Mutations in a minibinder against 7,8-dihydroneopterin aldolase

A binder at this site on 7,8-dihydroneopterin aldolase, from a Gemmatimonadota bacterium, faced a mixed surface of helices and loops, with small alanine and valine side chains among acidic, basic and aromatic ones. The chemical problem was to cover nonpolar surface without burying charges that had no partner. All structures and binding effects described here were computed, and none of the binders was made or assayed.

Target sequence: MQCEGPDVDRIILPEMPLRARVGVSAEERASEQEIFVDVELGLDLRPAGTSDDFGLTVDYEAVCEAVAAVARSRPFALIEAIAEECARVVLTAFAVEEVRVRVRKPGALRSRGVPYAAVEVLRRRG

Starting sequence of the 90-residue binder: GETVTLLRIEDLRVTAETTRSRGRRYLMIVVSSDGESRVFFTQPRRLRDDLADEFISNIEDALRSRLRRRKDQEEAAATVRRALAEIAAQ

Predicted structure:
């Protein structure tokens, strides 16, 4: 059966620019910094694609707002915590099988000549 | 957006924030205690749908896991349900 393939289709939301208070020091957490968030949503897209029915897919604009809401909800010590909370919010609020979240913090390793630090998490329903 | 405290019992806080992005309203509920938090997110108009029960139930589960006394759990759940009903009616 064709639908038994190993891969899950994806909706891709690349490089969302967000403002967040993040860092291990209190000084870093006192001010907003720009971060970039990528989200990939795993779900079977055939029902929506064959019917052209919005009710059978995910409102990816709402996903962007959910991710933005996490970023502004509180100061964070770690970009890992931002990524984890984004993944959890997406999985609980939207009908997706999995979510991949990548968070980039530009300039975090400037003293070492590395242009950014990033974390990436993959989380599945159930 | 405006943040409103819906409930505070000892170190447990529940806040609600309604925000706008590109002309759409969004609701964020934050349940926090012990320096940890859980975020719940929806559009307010969907609180009138049959999916509202799942959203509310997930919040209630977060409340129950953070409150020891059954009386506090019931009071917190009732308070949140009333607040969500008011938000949905706006």
């Amino acid at each position: 059966m064709q639908c038994e393939g190993p891969d899950v289709d994806r909706i891709i939301l690349p490089e969302m620019p967000l403002r967040a208070r993040v860092g291990v020091s209190a000084e870093e957490r006192a001010s907003e910094q720009e971060i970039f968030v990528d989200v990939e949503l795993g779900l079977d897209l055939r029902p929506a694609g064959t019917s052209d029915d919005f009710g059978l897919t995910v409102d990816y604009e709402a996903v962007c707002e959910a991710v933005a809401a996490v970023a502004r909800s509180r100061p964070f010590a770690l970009i890992e915590a931002i990524a984890e909370e984004c993944a959890r919010v997406v999985l609980t609020a939207f009908a997706v099988e999995e979510v991949r979240v990548r968070v980039r913090k530009p300039g975090a390793l400037r003293s070492r000549g590395v242009p950014y630090a990033a974390v990436e998490v993959l989380r599945r329903r159930g | 957006g405006e943040t409103v405290t819906l409930l505070r019992i000892e170190d447990l806080r529940v806040t609600a924030e309604t925000t706008r992005s590109r002309g759409r309203r969004y609701l964020m509920i934050v349940v926090s205690s012990d320096g940890e938090s859980r975020v719940f997110f929806t559009q307010p108009r969907r609180l009138r749908d049959d999916l509202a029960d799942e959203f509310i139930s997930n919040i209630e589960d977060a409340l129950r896991s953070r409150l020891r006394r059954r009386k506090d759990q019931e009071e917190a759940a009732a308070t949140v349900r009333r607040a969500l009903a008011e938000i949905a009616a706006q």

Each candidate carried mutations in the binder and was compared with the reference, the best design up to that point. The first reference was the starting design, which could not be placed reliably on the target.

Candidate 1 combined S21D and F41S, at strand positions with no assignable contacts. It came out behind in the prediction and still lacked a dependable binding mode, so contacts offered no explanation.

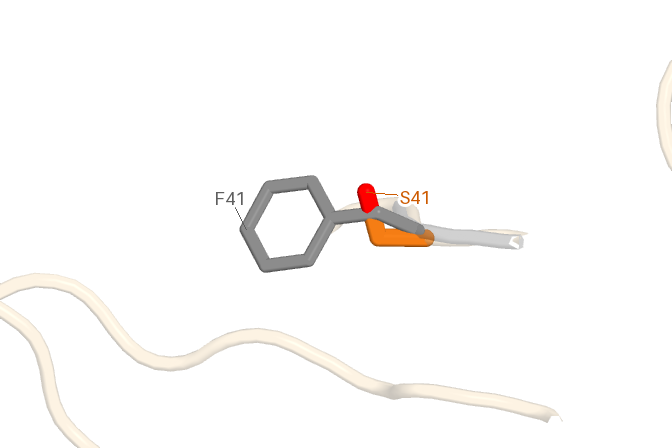
F41S, with the old binder overlaid on the new pose and no target residue near enough to draw; close-ups show the old side chain in gray, the new one in orange and target residues in blue. The close-ups each come from a single predicted structure, whose polar contacts are dashed; some don't hold up in repeat predictions, and the text doesn't count them.

Candidate 2 carried R24M, at another strand residue whose partners were unknown. Predicted binding was essentially unchanged. Removing the positive charge left the placement uncertain, and the starting design remained the reference.

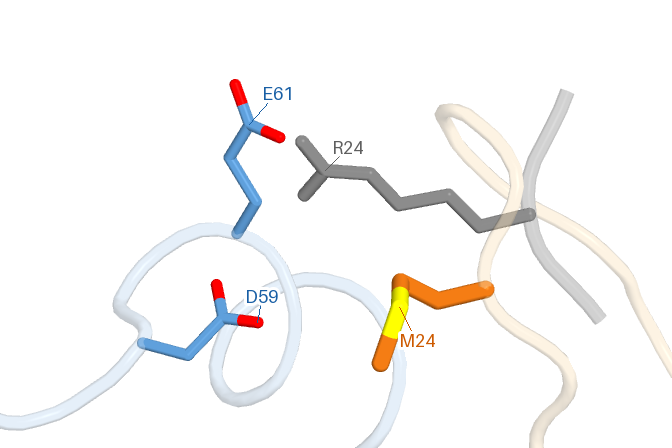
R24M with target Asp59 and Glu61.

Candidate 3 paired R22K in a loop with F41H in the fourth strand, again without known contacts. The result was a predicted loss. No reliable complex emerged, and the effects of the two mutations could not be separated.

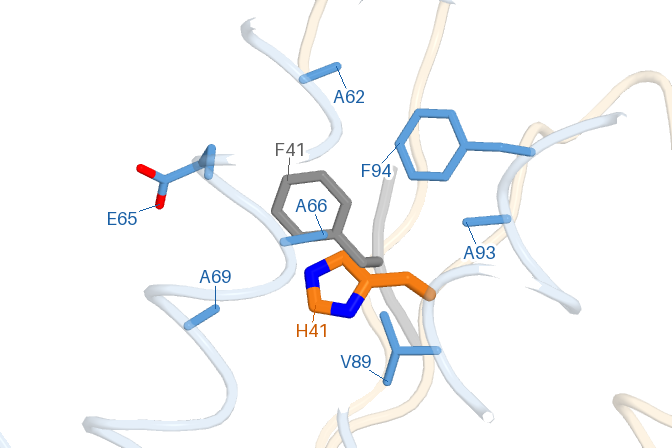
F41H with target residues including Ala62, Ala66, Ala93 and Phe94.

Candidate 4 introduced T19G in the second strand and T79R in the second helix, where neither threonine had an established partner. The pair was expected to enhance affinity and became the reference. The binder now had a defined position on the target, although neither new residue made a lasting contact. An indirect effect through the binder's conformation was plausible, but could not be assigned to either mutation.

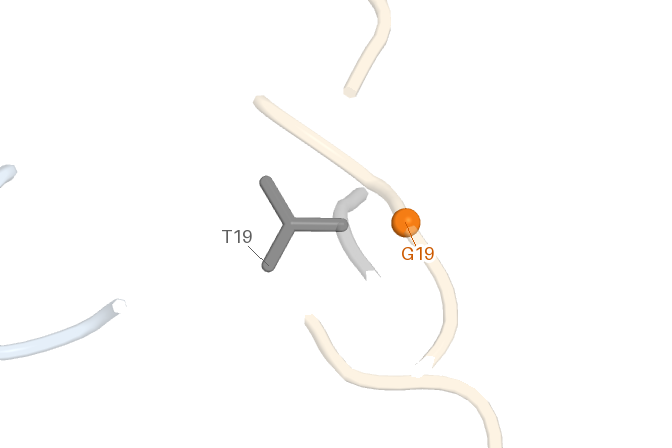
T19G, with the old binder overlaid on the new pose and no target residue within drawing range.

Candidate 5 combined E17L and E36Q. Binder Glu17 had formed a salt bridge with target Arg72 while lying near the similarly charged target Glu65, and binder Glu36 had grazed target Arg74. A large predicted loss followed, and the binding mode became uncertain. Both mutations removed a negative charge near a target arginine, which may have outweighed any relief of repulsion from Glu65.

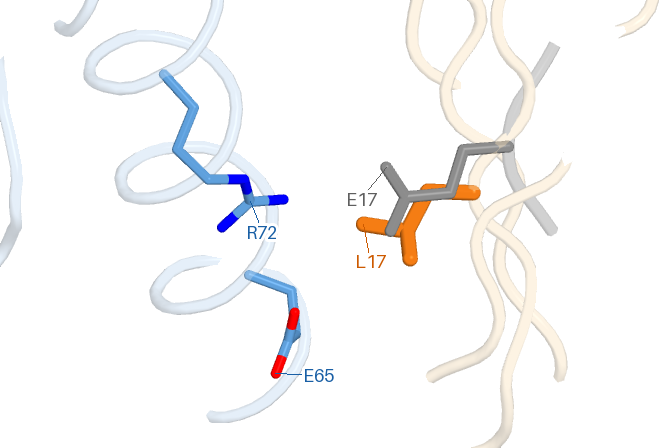
E17L with target Glu65 and Arg72.

Candidate 6 carried R22W and M28K. Binder Arg22 had rested against target Phe54 and Glu61, with a hydrogen bond to Tyr60 and a salt bridge to Glu61, while binder Met28 had covered target Ala69. This candidate came out far behind in the prediction and could not be positioned reliably. A lysine charge over an alanine methyl group was a plausible cause, though the bulky tryptophan could also have contributed.

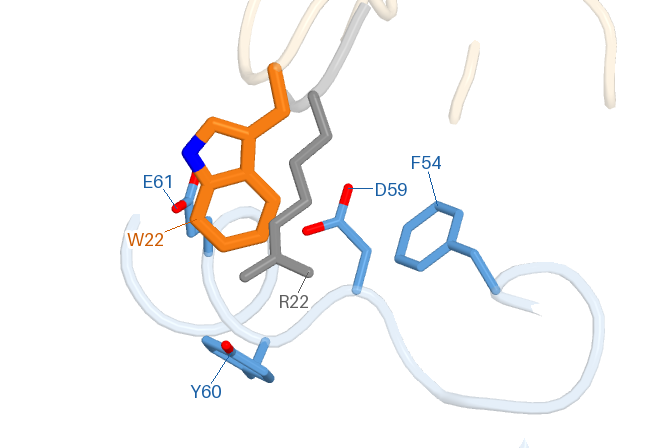
R22W overlaid on the earlier pose, with target Phe54, Asp59, Tyr60 and Glu61.

Candidate 7 joined R22Y to S37D. Binder Arg22 had the contacts just described, and binder Ser37 had hydrogen-bonded to target Ser73 and Arg74 while lying against the latter. The combination was expected to reduce affinity. It gave no trustworthy pose. Aspartate might seem suited to a nearby arginine, but it cannot donate a hydrogen bond as serine does; the tyrosine's share of the loss was unknown.

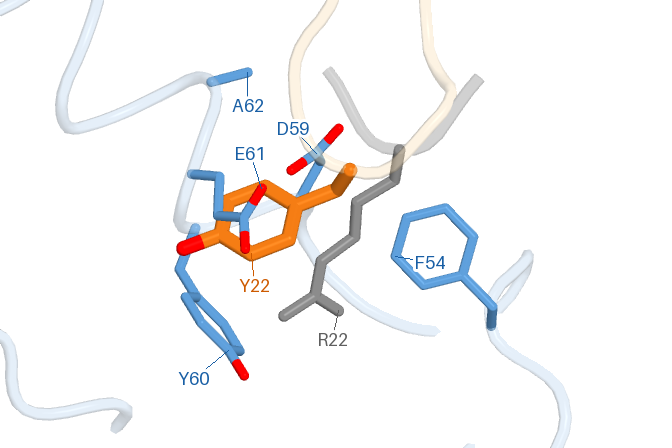
R22Y overlaid on the earlier pose, with target residues including Phe54, Tyr60 and Glu61.

Candidate 8 made the loop mutation P44A, at a binder proline with no persistent target contact. The prediction stayed about level, and the mutation was not kept. Alanine also stayed off the target, and the loop apparently did not depend on proline's rigidity.

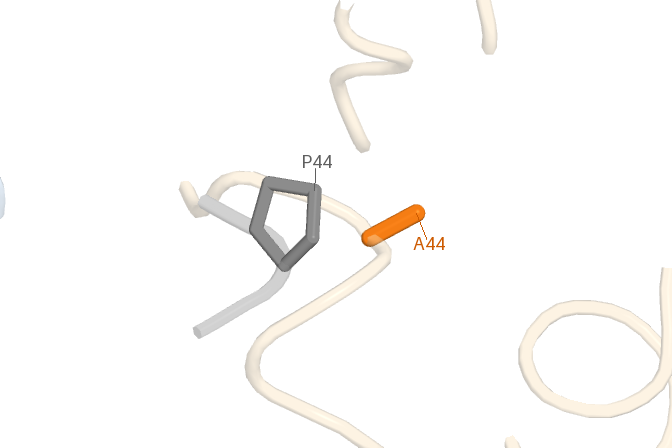
P44A, with no target residue near enough to draw.

Candidate 9 carried V39W. Binder Val39 had nestled against target Ala69, Val70 and Val89, with backbone hydrogen bonds to target Glu85 and Arg88. The predicted loss was large, and no dependable complex remained. The indole ring was probably too big for a space that suited valine, and displacing the strand would also have disturbed those hydrogen bonds.

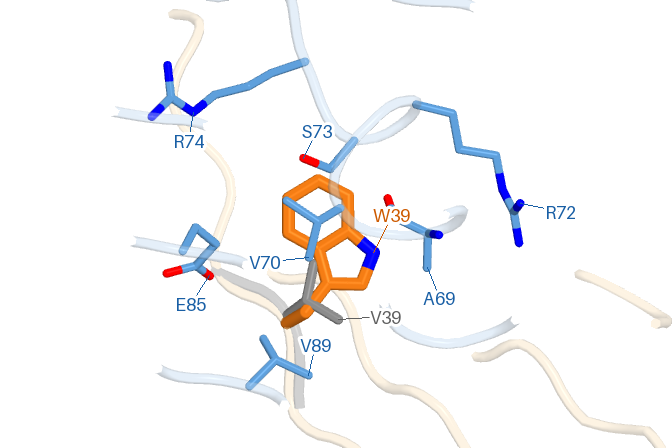
V39W overlaid on the earlier pose, with target residues including Ala69, Val70, Glu85 and Val89.

Candidate 10 applied S37W to the binder serine that hydrogen-bonded to target Ser73 and Arg74. It was expected to reduce affinity sharply. The binder again lost its defined placement. Together with candidate 7, this suggested that the position favored a small, neutral hydroxyl side chain close to the target.

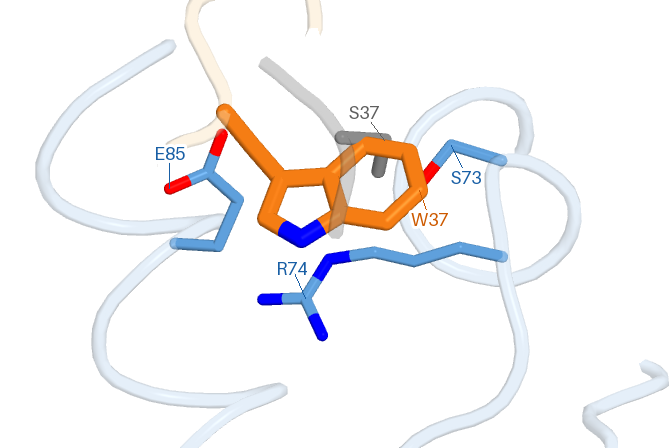
S37W with target Ser73, Arg74 and Glu85.

Candidate 11 combined V30I and A62F. Binder Val30 had only brushed target Ser73, and binder Ala62, in the first helix, had no regular partner. The candidate came out ahead in the prediction, and both mutations were carried forward. Binder Ile30 now sat firmly against target Ser73, while binder Phe62 made no sustained contact. The extra carbon of isoleucine may have closed a small gap, although an effect of phenylalanine within the binder was not excluded.

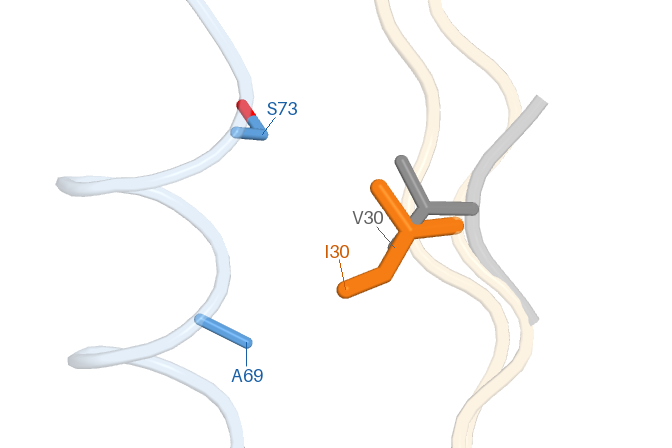
V30I with target Ala69 and Ser73.

Candidate 12 carried R22F and I29V. Binder Arg22 had by now lain against target Phe54, Asp59 and Tyr60, keeping its hydrogen bond to Tyr60 and salt bridge to Glu61; binder Ile29 had no stable contact. A predicted gain made this the reference. Binder Phe22 met target Phe54, Asp59 and Glu61 without either polar bond, Val29 stayed off the target, and binder Ser21 lost contact with target Ala62. The salt bridge thus appeared dispensable, perhaps because ring packing compensated. The earlier tryptophan and tyrosine had come with other interface mutations, so the three aromatics could not be ranked.

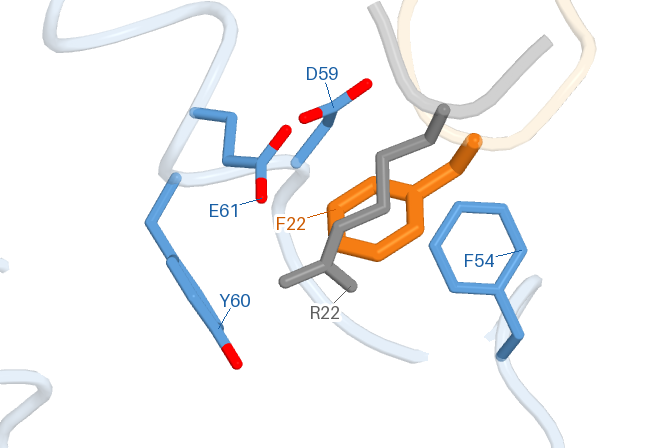
R22F with target Phe54, Asp59, Tyr60 and Glu61.

Candidate 13 introduced G35W at a binder loop glycine that had skimmed target Arg74. This mutation was expected to enhance affinity and was retained. Tryptophan touched Arg74 just as lightly, but binder Ser21 regained its contact with target Ala62. Since the ring added little direct contact, it may have acted by restricting the loop or adjusting how the binder sat.

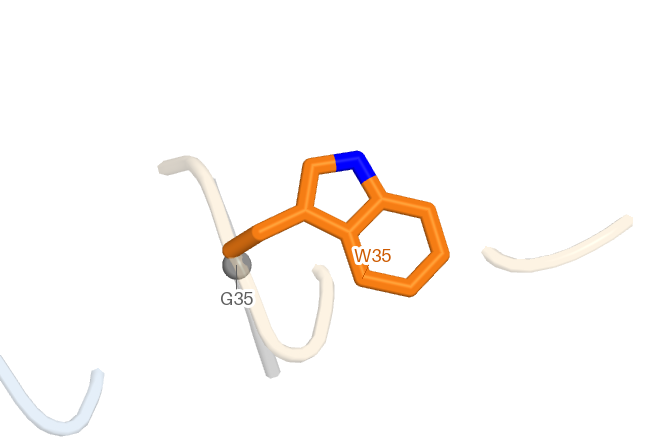
G35W, with no target residue close enough to be drawn.

Candidate 14 made the mutation S65E in the binder's first helix, where serine had no consistent contact with the target. It came out ahead in the prediction and replaced the reference. The glutamate found no partner on the target either, and binder Phe22 lost contact with target Phe54. Contacts did not explain the gain, though glutamate's greater helix propensity may have steadied the binder.

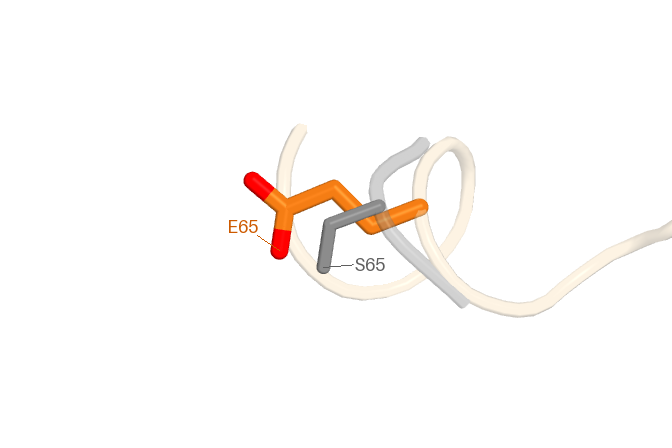
S65E, with no target residue within drawing range.

Candidate 15 paired W35G with L51Y. Binder Trp35 had been in marginal contact with target Arg74, and binder Leu51, in a loop, had no steady partner. The pair fell far behind in the prediction, leaving the placement unresolved. Restoring glycine presumably gave up the benefit seen in candidate 13, but this comparison could not separate that effect from the tyrosine's.

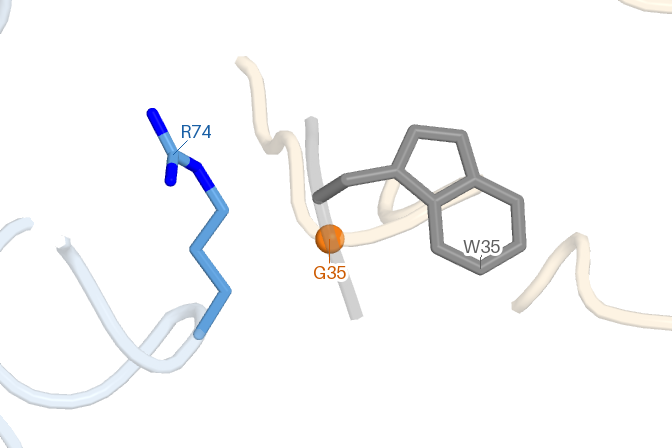
W35G overlaid on the earlier pose, with target Arg74.

Candidate 16 carried F41M. Binder Phe41 had covered target Ala62, Ala66, Ala93 and Phe94. The outcome was a predicted loss. Methionine kept the other contacts but no longer reached Ala93, and renewed contact between binder Phe22 and target Phe54 did not compensate. A broad nonpolar ring probably covered this patch better than a flexible chain, in keeping with the less conclusive serine and histidine candidates.

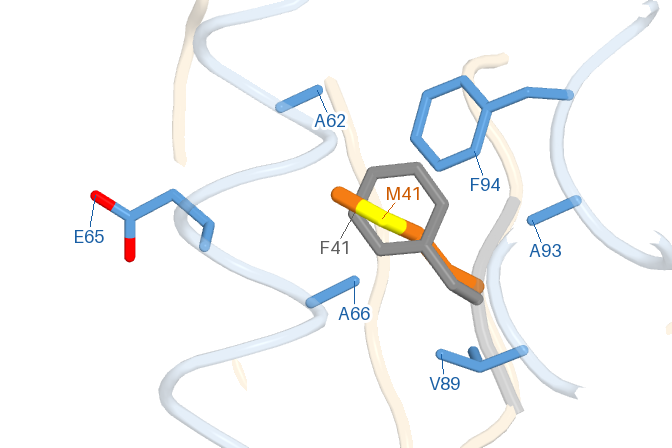
F41M with target residues including Ala62, Ala66, Ala93 and Phe94.

Candidate 17 applied M28L to the binder methionine that had stretched across target Glu65, Ala66 and Ala69. Expected affinity hardly moved, and methionine was retained. Leucine touched only Ala69, while binder Phe22 again reached target Phe54. Nonpolar cover of Ala69 may have been the main requirement, which would also fit the loss seen with the lysine-containing candidate.

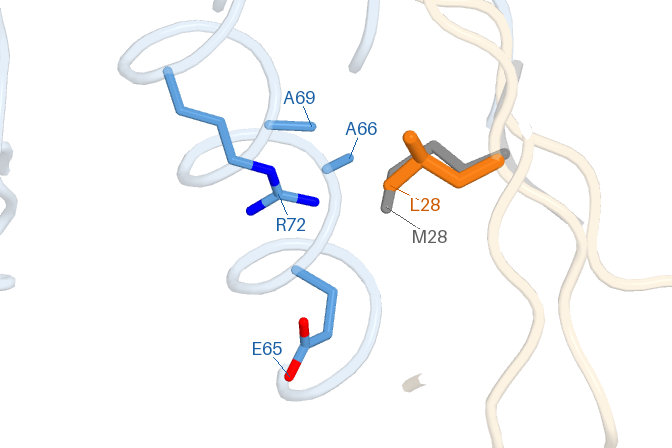
M28L with target Glu65, Ala66, Ala69 and Arg72.

Candidate 18 carried L51Y alone, at the binder leucine that made no lasting target contact. It was expected to reduce affinity and was not kept. Tyrosine likewise stayed off the target, but binder Met28 lost contact with target Glu65, suggesting an indirect shift. The loss was smaller than in candidate 15, implying that both mutations there had contributed.

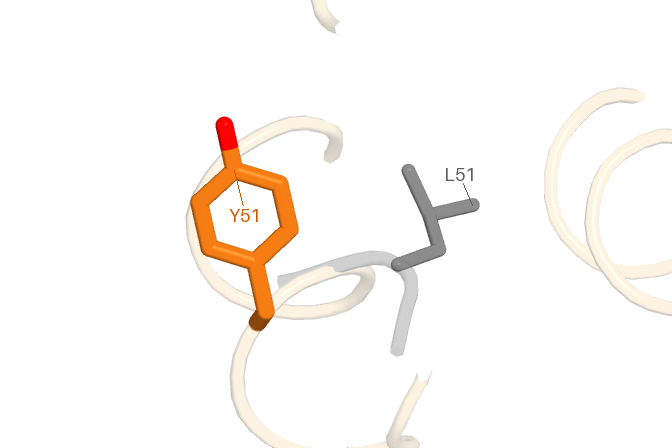
L51Y, with the old binder overlaid on the new pose and no target residue near enough to draw.

The best design overall was candidate 14, which carried T19G, R22F, I29V, V30I, G35W, A62F, S65E and T79R. It came out far ahead of the starting design in the prediction, and its interface was modelled with confidence.

Final binder sequence: GETVTLLRIEDLRVTAETGRSFGRRYLMVIVSSDWESRVFFTQPRRLRDDLADEFISNIEDFLRERLRRRKDQEEAAARVRRALAEIAAQ

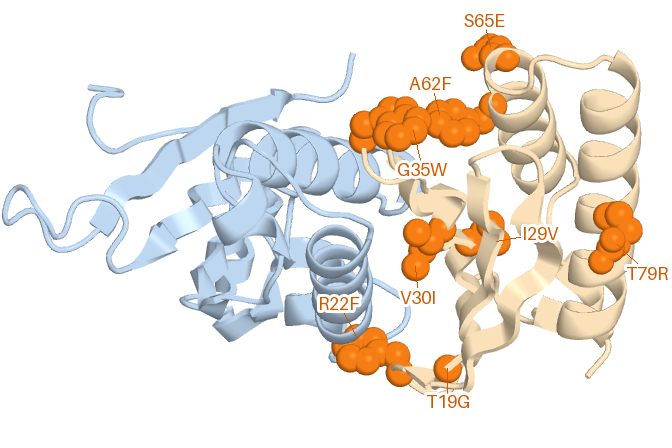
The whole final complex, with the target in pale blue, the binder in pale orange and side chains that differ from the start as orange spheres.

The predictions favored binder strands that laid well-fitted nonpolar side chains against the target's helices. Binder position 39 suited a compact valine against target Ala69, Val70 and Val89, and position 41 a phenylalanine over target Ala62, Ala66, Ala93 and Phe94. Position 28 accepted methionine or leucine over target Ala69. With less direct evidence, isoleucine suited position 30 beside target Ser73, and phenylalanine suited position 22, which finally lay against target Asp59 and Tyr60.

Around this core, the predictions favored a small hydroxyl at binder position 37 for target Ser73 and Arg74, and probably an acid at position 17 for target Arg72. Other modelled contacts were not probed individually: binder Arg38 formed a salt bridge with target Glu85 despite the nearby positive charge of Arg88, binder Ser21 and Gln43 hydrogen-bonded to target Asp59, and binder Tyr26 lay against target Glu65. Binder Trp35 and Glu65 were favored despite little or no direct contact.

The predictions argued against tryptophan at binder positions 37 and 39, replacing the phenyl ring at 41, and tyrosine at 51. On the weaker evidence of paired mutations, they also disfavored lysine at 28, aspartate at 37 and removing the acids at 17 and 36.